# Tuning a minibinder against a DUF2147 domain protein

The binder covers a surface made mostly of β-strands on its target, a DUF2147 domain-containing protein from an unclassified Sulfurimonas. Aromatic and aliphatic side chains mix here with polar and charged ones, and the 72-residue minibinder lays two helices and a trailing loop across them.

Target sequence: MRKIFSFFMFLLAYNPISHAGSGEFNDIWLLTRDHILDGKLDPTKKNDEVELSMRLNSHHNKFSGEYAEIKNDSVFIGETYTARGTTLIQFFQYGKTFYVIHNGQKVDNNRYVGTWFAVGNLSGDFELRKK

Starting binder: SKELKEKFKPVRKKLYEAEDELYDLRQKKASGSATSAIKAKIISLQKEMFELFKQLQSEELFEPTIDYFLND

Structure prediction before any mutation:
Amino acid sequence: MRKIFSFFMFLLAYNPISHAGSGEFNDIWLLTRDHILDGKLDPTKKNDEVELSMRLNSHHNKFSGEYAEIKNDSVFIGETYTARGTTLIQFFQYGKTFYVIHNGQKVDNNRYVGTWFAVGNLSGDFELRKK
Amino acid sequence: SKELKEKFKPVRKKLYEAEDELYDLRQKKASGSATSAIKAKIISLQKEMFELFKQLQSEELFEPTIDYFLND
């Protein structure tokens, strides 16, 4: 309980929603993830496809999210970094016993693509697309 | 919290540099073998960061871990 309480309080302190009524900060994003083994799609694994309720703050380079319609304790936390005209992204899915690291880049106004790595030496490609 | 940031910062920087290099290679329309090599490097760096995170999580340091994710 103490650790769960600290996690919730920490999350609330770091991810407040304080924006004027712009729709961009209440947007649903579609996260898809493939499994890649030895440079090819792993036919034994299902692709992930989930909708996230994300808060991408246009005044800051940090964001958070959660599953939009699935009861799951996972939290998504990340940042963007812009250098030399390129916007790069890193975000984590964090739960009690499971976490995923994503690193990628913005490829158009509504879409990030890159590579993910997760517990059990699972990895693959992802796409994060604003709906 | 400060110790967590110092351990993760170099790996995070290398990941951003590798992603930036991949972007440059794609702009130059470099070979598929060159871009595959950089993607392999990115995965290796992600594994390195994950192993650091797993080391620290065994001590149940939720707040320092979250601080790492939310602060530069």

All structures and binding outcomes here are computational predictions, and none has been measured. Mutations are always in the binder, and each step builds on the best design so far.

## Step 1: Q46Y

Q46, on helix 2, sits against target I101, N103 and F117, hydrogen bonding to N103 and the T115 backbone. Carrying Q46Y, the binder is predicted to interact more weakly than the starting design, so Q46 stays. No reliable bound arrangement emerges, but tyrosine probably cannot reproduce the amide's hydrogen bonds in that space.

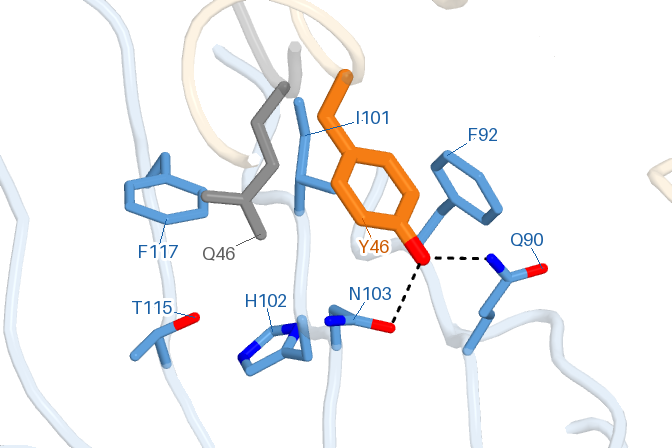
Q46Y, with the old side chain gray, the new one orange, and target residues including I101, N103, T115 and F117 blue. These views use one predicted model apiece and draw its polar contacts as dashes; the discussion ignores those that don't recur across predictions.

## Step 2: F69A

F69, in the trailing loop, rests on target I77 and F92. Bearing F69A, the binder is expected to bind less strongly, and the mutation is dropped. Its placement is uncertain, though a methyl group plausibly covers too little of this hydrophobic patch.

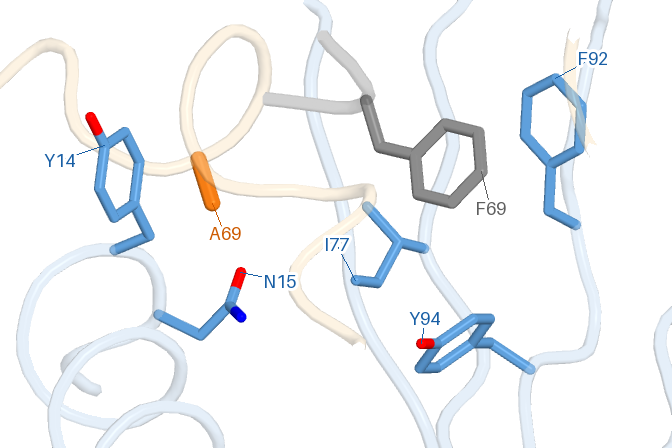
F69A overlaid on the earlier design's pose, near target I77, F92 and Y94.

## Step 3: L15H

L15, on helix 1, contacts target N103. When introduced into this binder, L15H impairs predicted binding, so leucine stays. There is no trustworthy pose to inspect; a polar, rigid imidazole may simply fit less well.

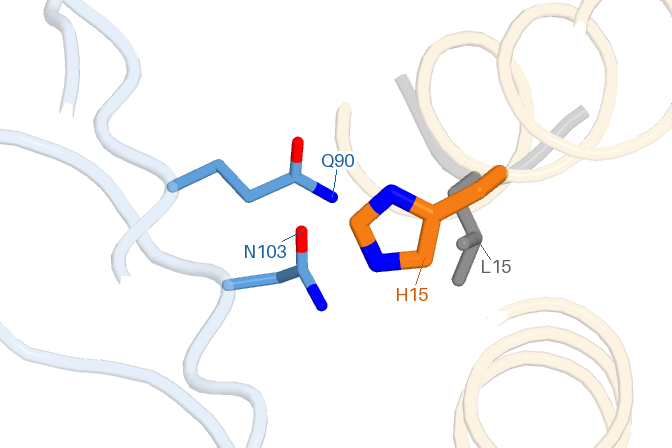
L15H beside target Q90 and N103.

## Step 4: D20L

D20, on helix 1, forms a salt bridge with target R84. D20L greatly strengthens predicted binding and is carried forward.

Leucine lies against target A83, R84 and L88, while binder E19 gains hydrogen bonds to target Q105. Arginine has a greasy stem as well as a charged tip, and covering this nonpolar patch seems worth more than the ion pair. Binder D24 still supplies an acidic partner for that arginine.

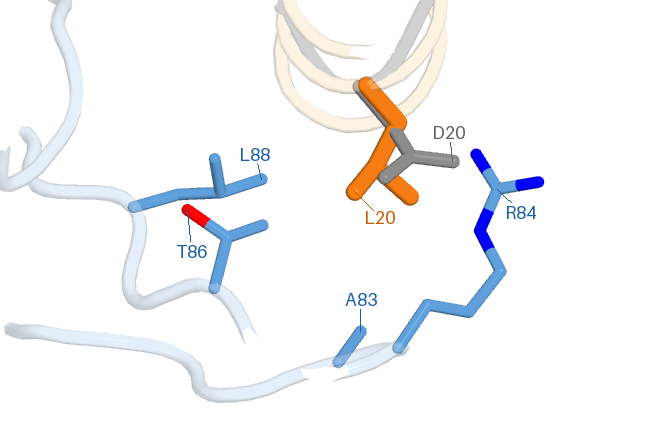
D20L with target A83, R84, T86 and L88.

## Step 5: Y23T and F53W

Y23, on helix 1, touches target T86 and Q105, and F53, on helix 2, touches target F92. With Y23T and F53W, computed binding deteriorates relative to the best design so far, and neither is kept.

Tryptophan reaches target F92, Y94, Y99 and I101, but threonine retains only target T86, and binder E19 loses its hydrogen bonds to target Q105. The losses along helix 1 may outweigh the added packing, although the two mutations cannot be separated.

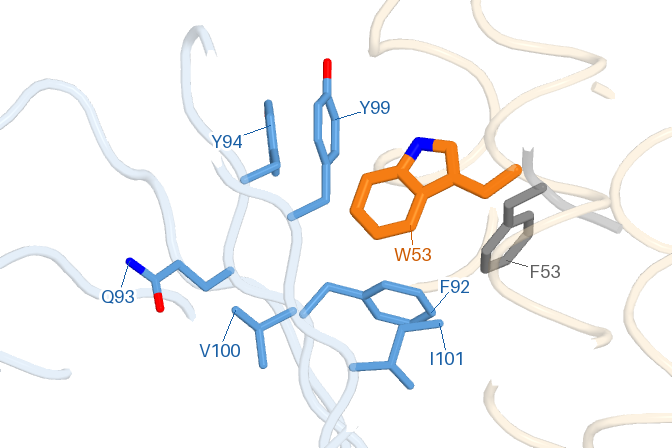
F53W among target F92, Y94, Y99 and I101.

## Step 6: E63K

E63, in the loop, leans on target Y94. Carrying E63K, the binder forms a predicted interaction that roughly matches that of the best design so far, and E63 stays. Lysine finds no lasting partner, while binder I43 picks up target T115. The original loop contact appears dispensable.

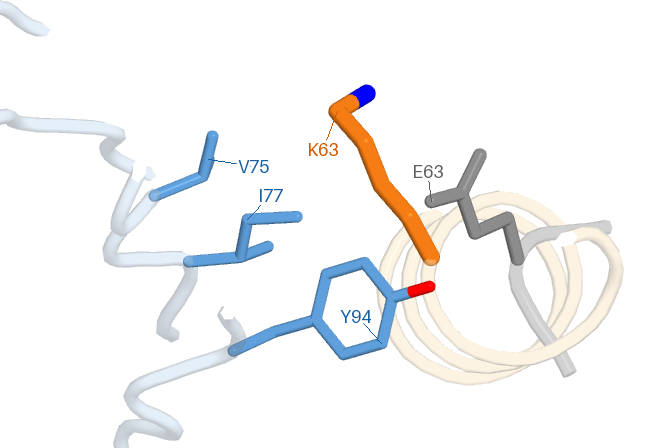
E63K near target V75, I77 and Y94.

## Step 7: L22F and R26K

Binder L22 and R26, both on helix 1, only graze target Q105. Bearing L22F and R26K, the binder is modelled as binding less strongly, so both are discarded. Phenylalanine still just brushes that glutamine, and lysine makes no stable contact. These small changes do not really explain the decline.

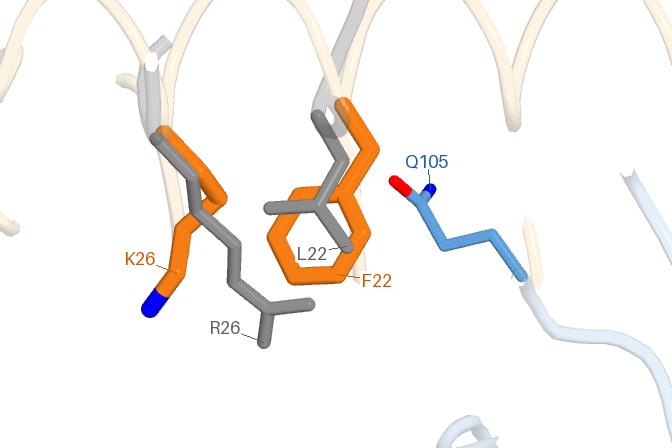
L22F and R26K beside target Q105.

## Step 8: F50L

F50, on helix 2, covers target Y99, F117, A118 and V119. In this binder, F50L improves predicted binding and joins D20L in the best design so far.

Leucine keeps those partners and adds target F92, V100 and I101. Nearby, binder I43 gains target F117, while binder Q46 loses target W116. The smaller, branched side chain probably settles into this hydrophobic surface better than a flat ring.

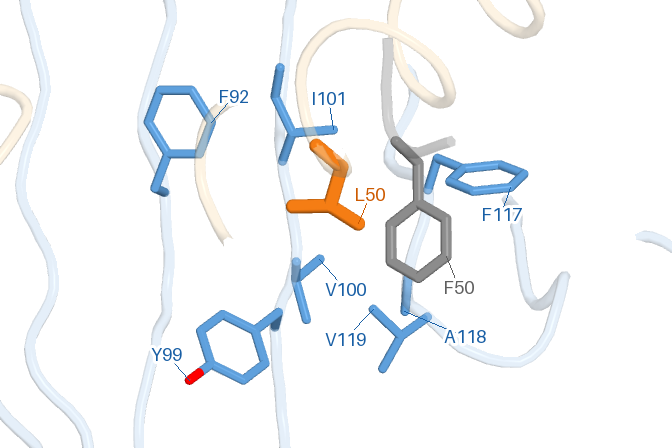
F50L among target F92, Y99, I101, F117 and V119.

## Step 9: P64R

P64, in the loop, has no persistent contact with the target. P64R weakens predicted binding and is rejected. Arginine has no partner either, so contacts offer no explanation. Proline restricts the backbone and might help shape the loop.

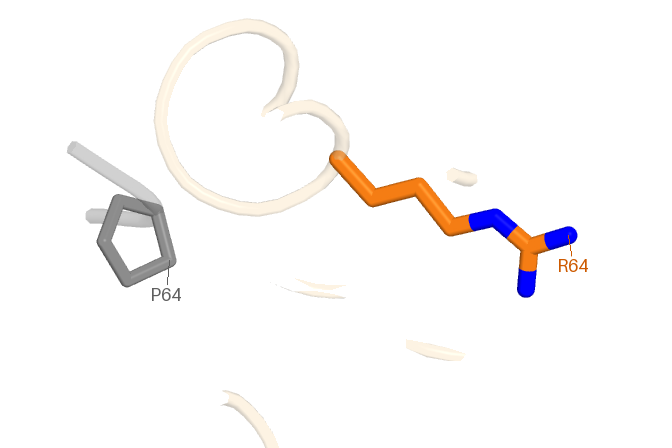
P64R, with the old binder overlaid on the new pose and no target residue close enough to draw.

## Step 10: E19Y and P64R

E19, on helix 1, lies over target L88, N103 and G104 and hydrogen bonds to Q105; binder P64 has no regular partner. With E19Y and P64R, computed binding deteriorates sharply, and neither is kept.

Tyrosine preserves the packing but trades the bonds to target Q105 for bonds to N103 and T115. Since P64R alone costs less, E19Y likely adds harm of its own, perhaps through its bulk or that lost link.

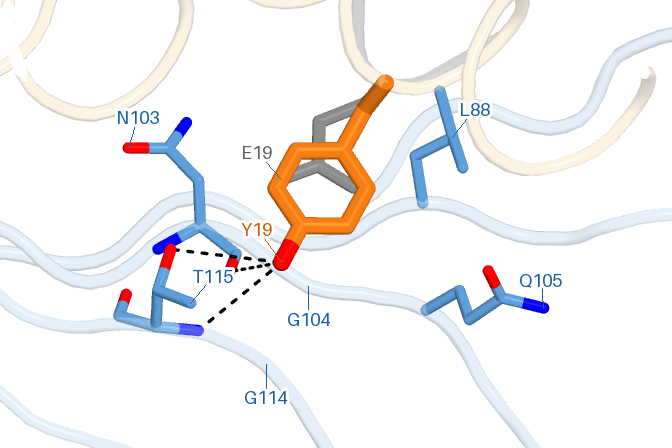
E19Y with target L88, N103, G104, Q105 and T115.

## Step 11: Q46W

Binder Q46 still nestles against target I101, N103 and F117, hydrogen bonded to N103 and the T115 backbone. Carrying Q46W, the binder forms a far weaker predicted interaction than the best design so far, so glutamine stays. The variant cannot be placed with confidence. As with tyrosine, a bulky ring seems a poor substitute for a slender amide.

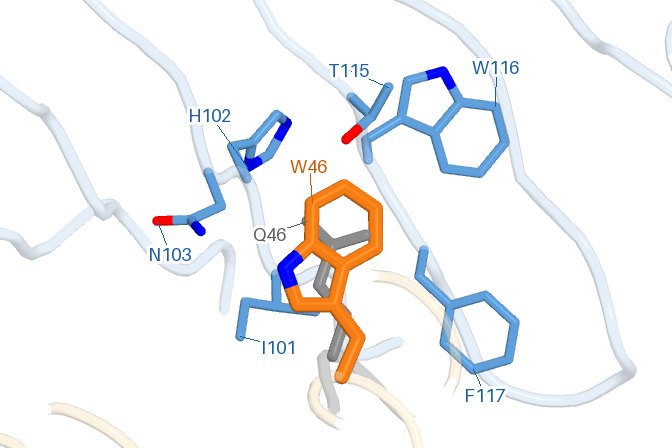
Q46W near target I101, N103, T115 and F117.

## Step 12: K54Y

K54, on helix 2, runs along target Y99 and V119. Bearing K54Y, the binder is expected to bind with about the same strength, and the mutation is not adopted.

Tyrosine keeps only target Y99. Binder Q57 loses its hydrogen bond to that residue, while binder F69 gains target I77 and G78. These shifts may cancel out.

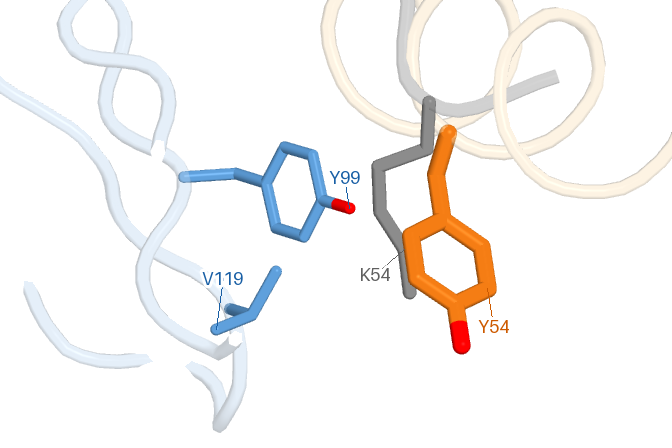
K54Y beside target Y99 and V119.

## Step 13: L20I and D67E

Binder L20 contacts target A83, R84 and L88, whereas D67, in the binder's loop, has no consistent partner. Introduced together, L20I and D67E have essentially no effect on predicted binding, and neither is retained.

Isoleucine holds target R84 and L88 but misses A83, and glutamate stays unengaged. Binder Q57 and F69 shift as in step 12. Position 20 apparently tolerates another branched hydrophobe.

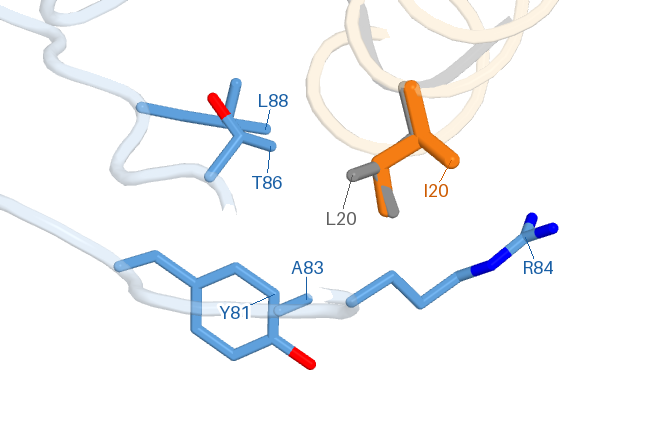
L20I with target Y81, A83, R84 and L88.

## Step 14: D24E and M49Q

D24, on helix 1, pairs with target R84, and M49, on helix 2, rests on target F92 and I101. D24E and M49Q together strengthen predicted binding, and both are carried forward.

The new residues keep the same partners, so contacts do not account for the gain. The longer glutamate might improve the salt bridge, or glutamine might suit a partly exposed site, but neither can be credited alone.

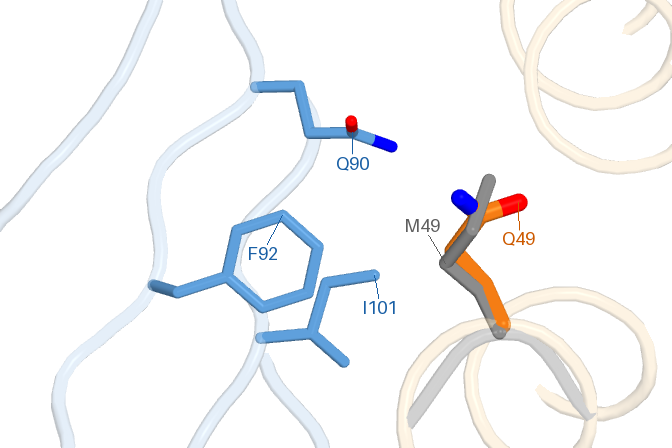
M49Q near target Q90, F92 and I101.

## Step 15: F53Y and P64L

Binder F53 now touches target I77, F92, Y94 and Y99, while binder P64 makes no lasting contact. With F53Y and P64L, modelled binding falls below that of the best design so far, and both are dropped.

Tyrosine keeps only target F92, which binder L50 loses, and L64 finds no partner. The added hydroxyl may disturb the hydrophobic cluster, though losing proline could also be responsible.

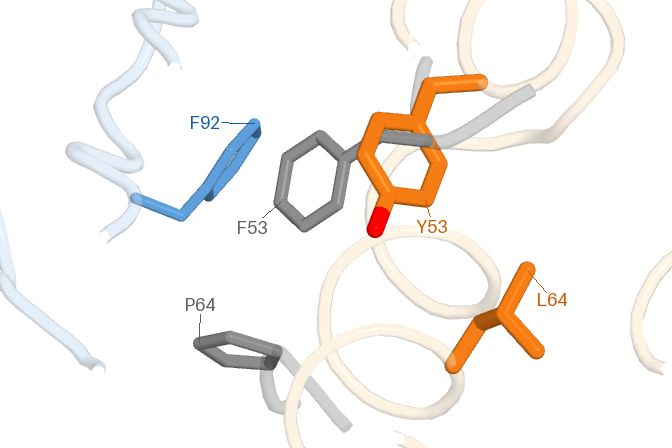
F53Y and P64L with target F92, the old binder overlaid on the new pose.

## Step 16: K7R and F53N

K7, on helix 1, has no stable target contact, while binder F53 sits among target I77, F92, Y94 and Y99. Carrying K7R and F53N, the binder forms a weaker predicted interaction, so neither is kept.

Arginine remains unengaged. Asparagine contacts target F92 and hydrogen bonds to Y94 but loses I77 and Y99, while binder F62 gains target V75 and Y94. Losing the ring is the likelier cause, although it is not tested alone.

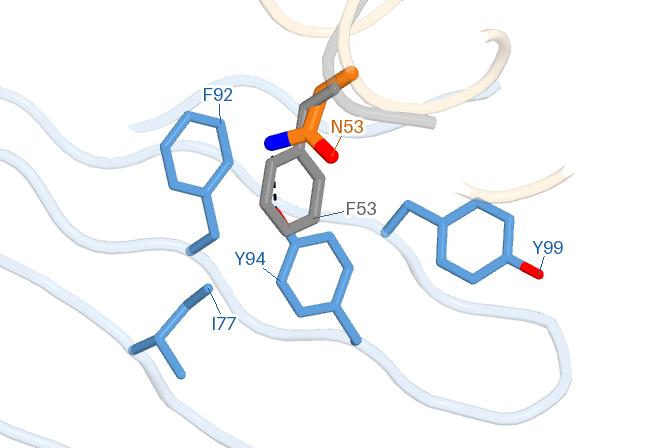
F53N among target I77, F92, Y94 and Y99.

## What this target wants

The best design overall carries D20L, D24E, M49Q and F50L, and is predicted to bind far better than the start.

Final binder: SKELKEKFKPVRKKLYEAELELYELRQKKASGSATSAIKAKIISLQKEQLELFKQLQSEELFEPTIDYFLND

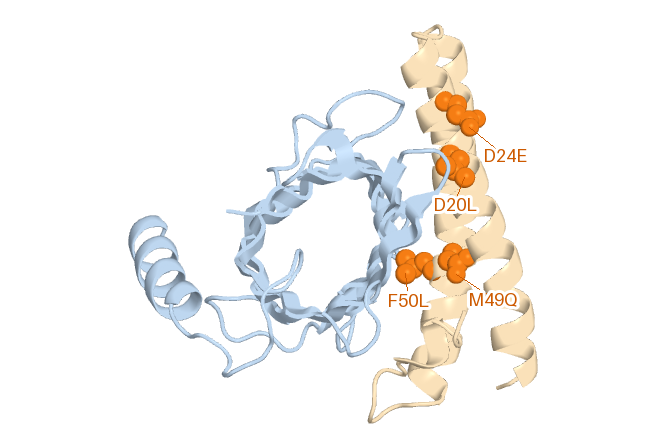
The final complex, with the target pale blue, the binder pale orange, and side chains that differ from the start as orange spheres.

On helix 1, the predictions favor a branched hydrophobe at position 20 against target R84 and L88, with an acid at 24 pairing with that arginine. They also favor keeping binder L15 against target N103, and binder E19 and probably Y23 beside target Q105. Binder R12 and Y16 bond to target E79, but neither is varied here.

On helix 2, they favor glutamine at 46 for its hydrogen bonds to target N103 and T115. Leucine at 50, and probably phenylalanine at 53, suit the hydrophobic patch around target F92 and Y99. Binder Q49 is supported only alongside E24. In the binder's loop, P64 and F69 are worth keeping, while position 63 looks tolerant, as does 54 on helix 2.

The predictions argue against large aromatics at binder position 46, histidine at 15, arginine at 64 and alanine at 69, and less directly against tyrosine at 19. Extra bulk is no dependable gain on this surface, where fit appears to matter more than size.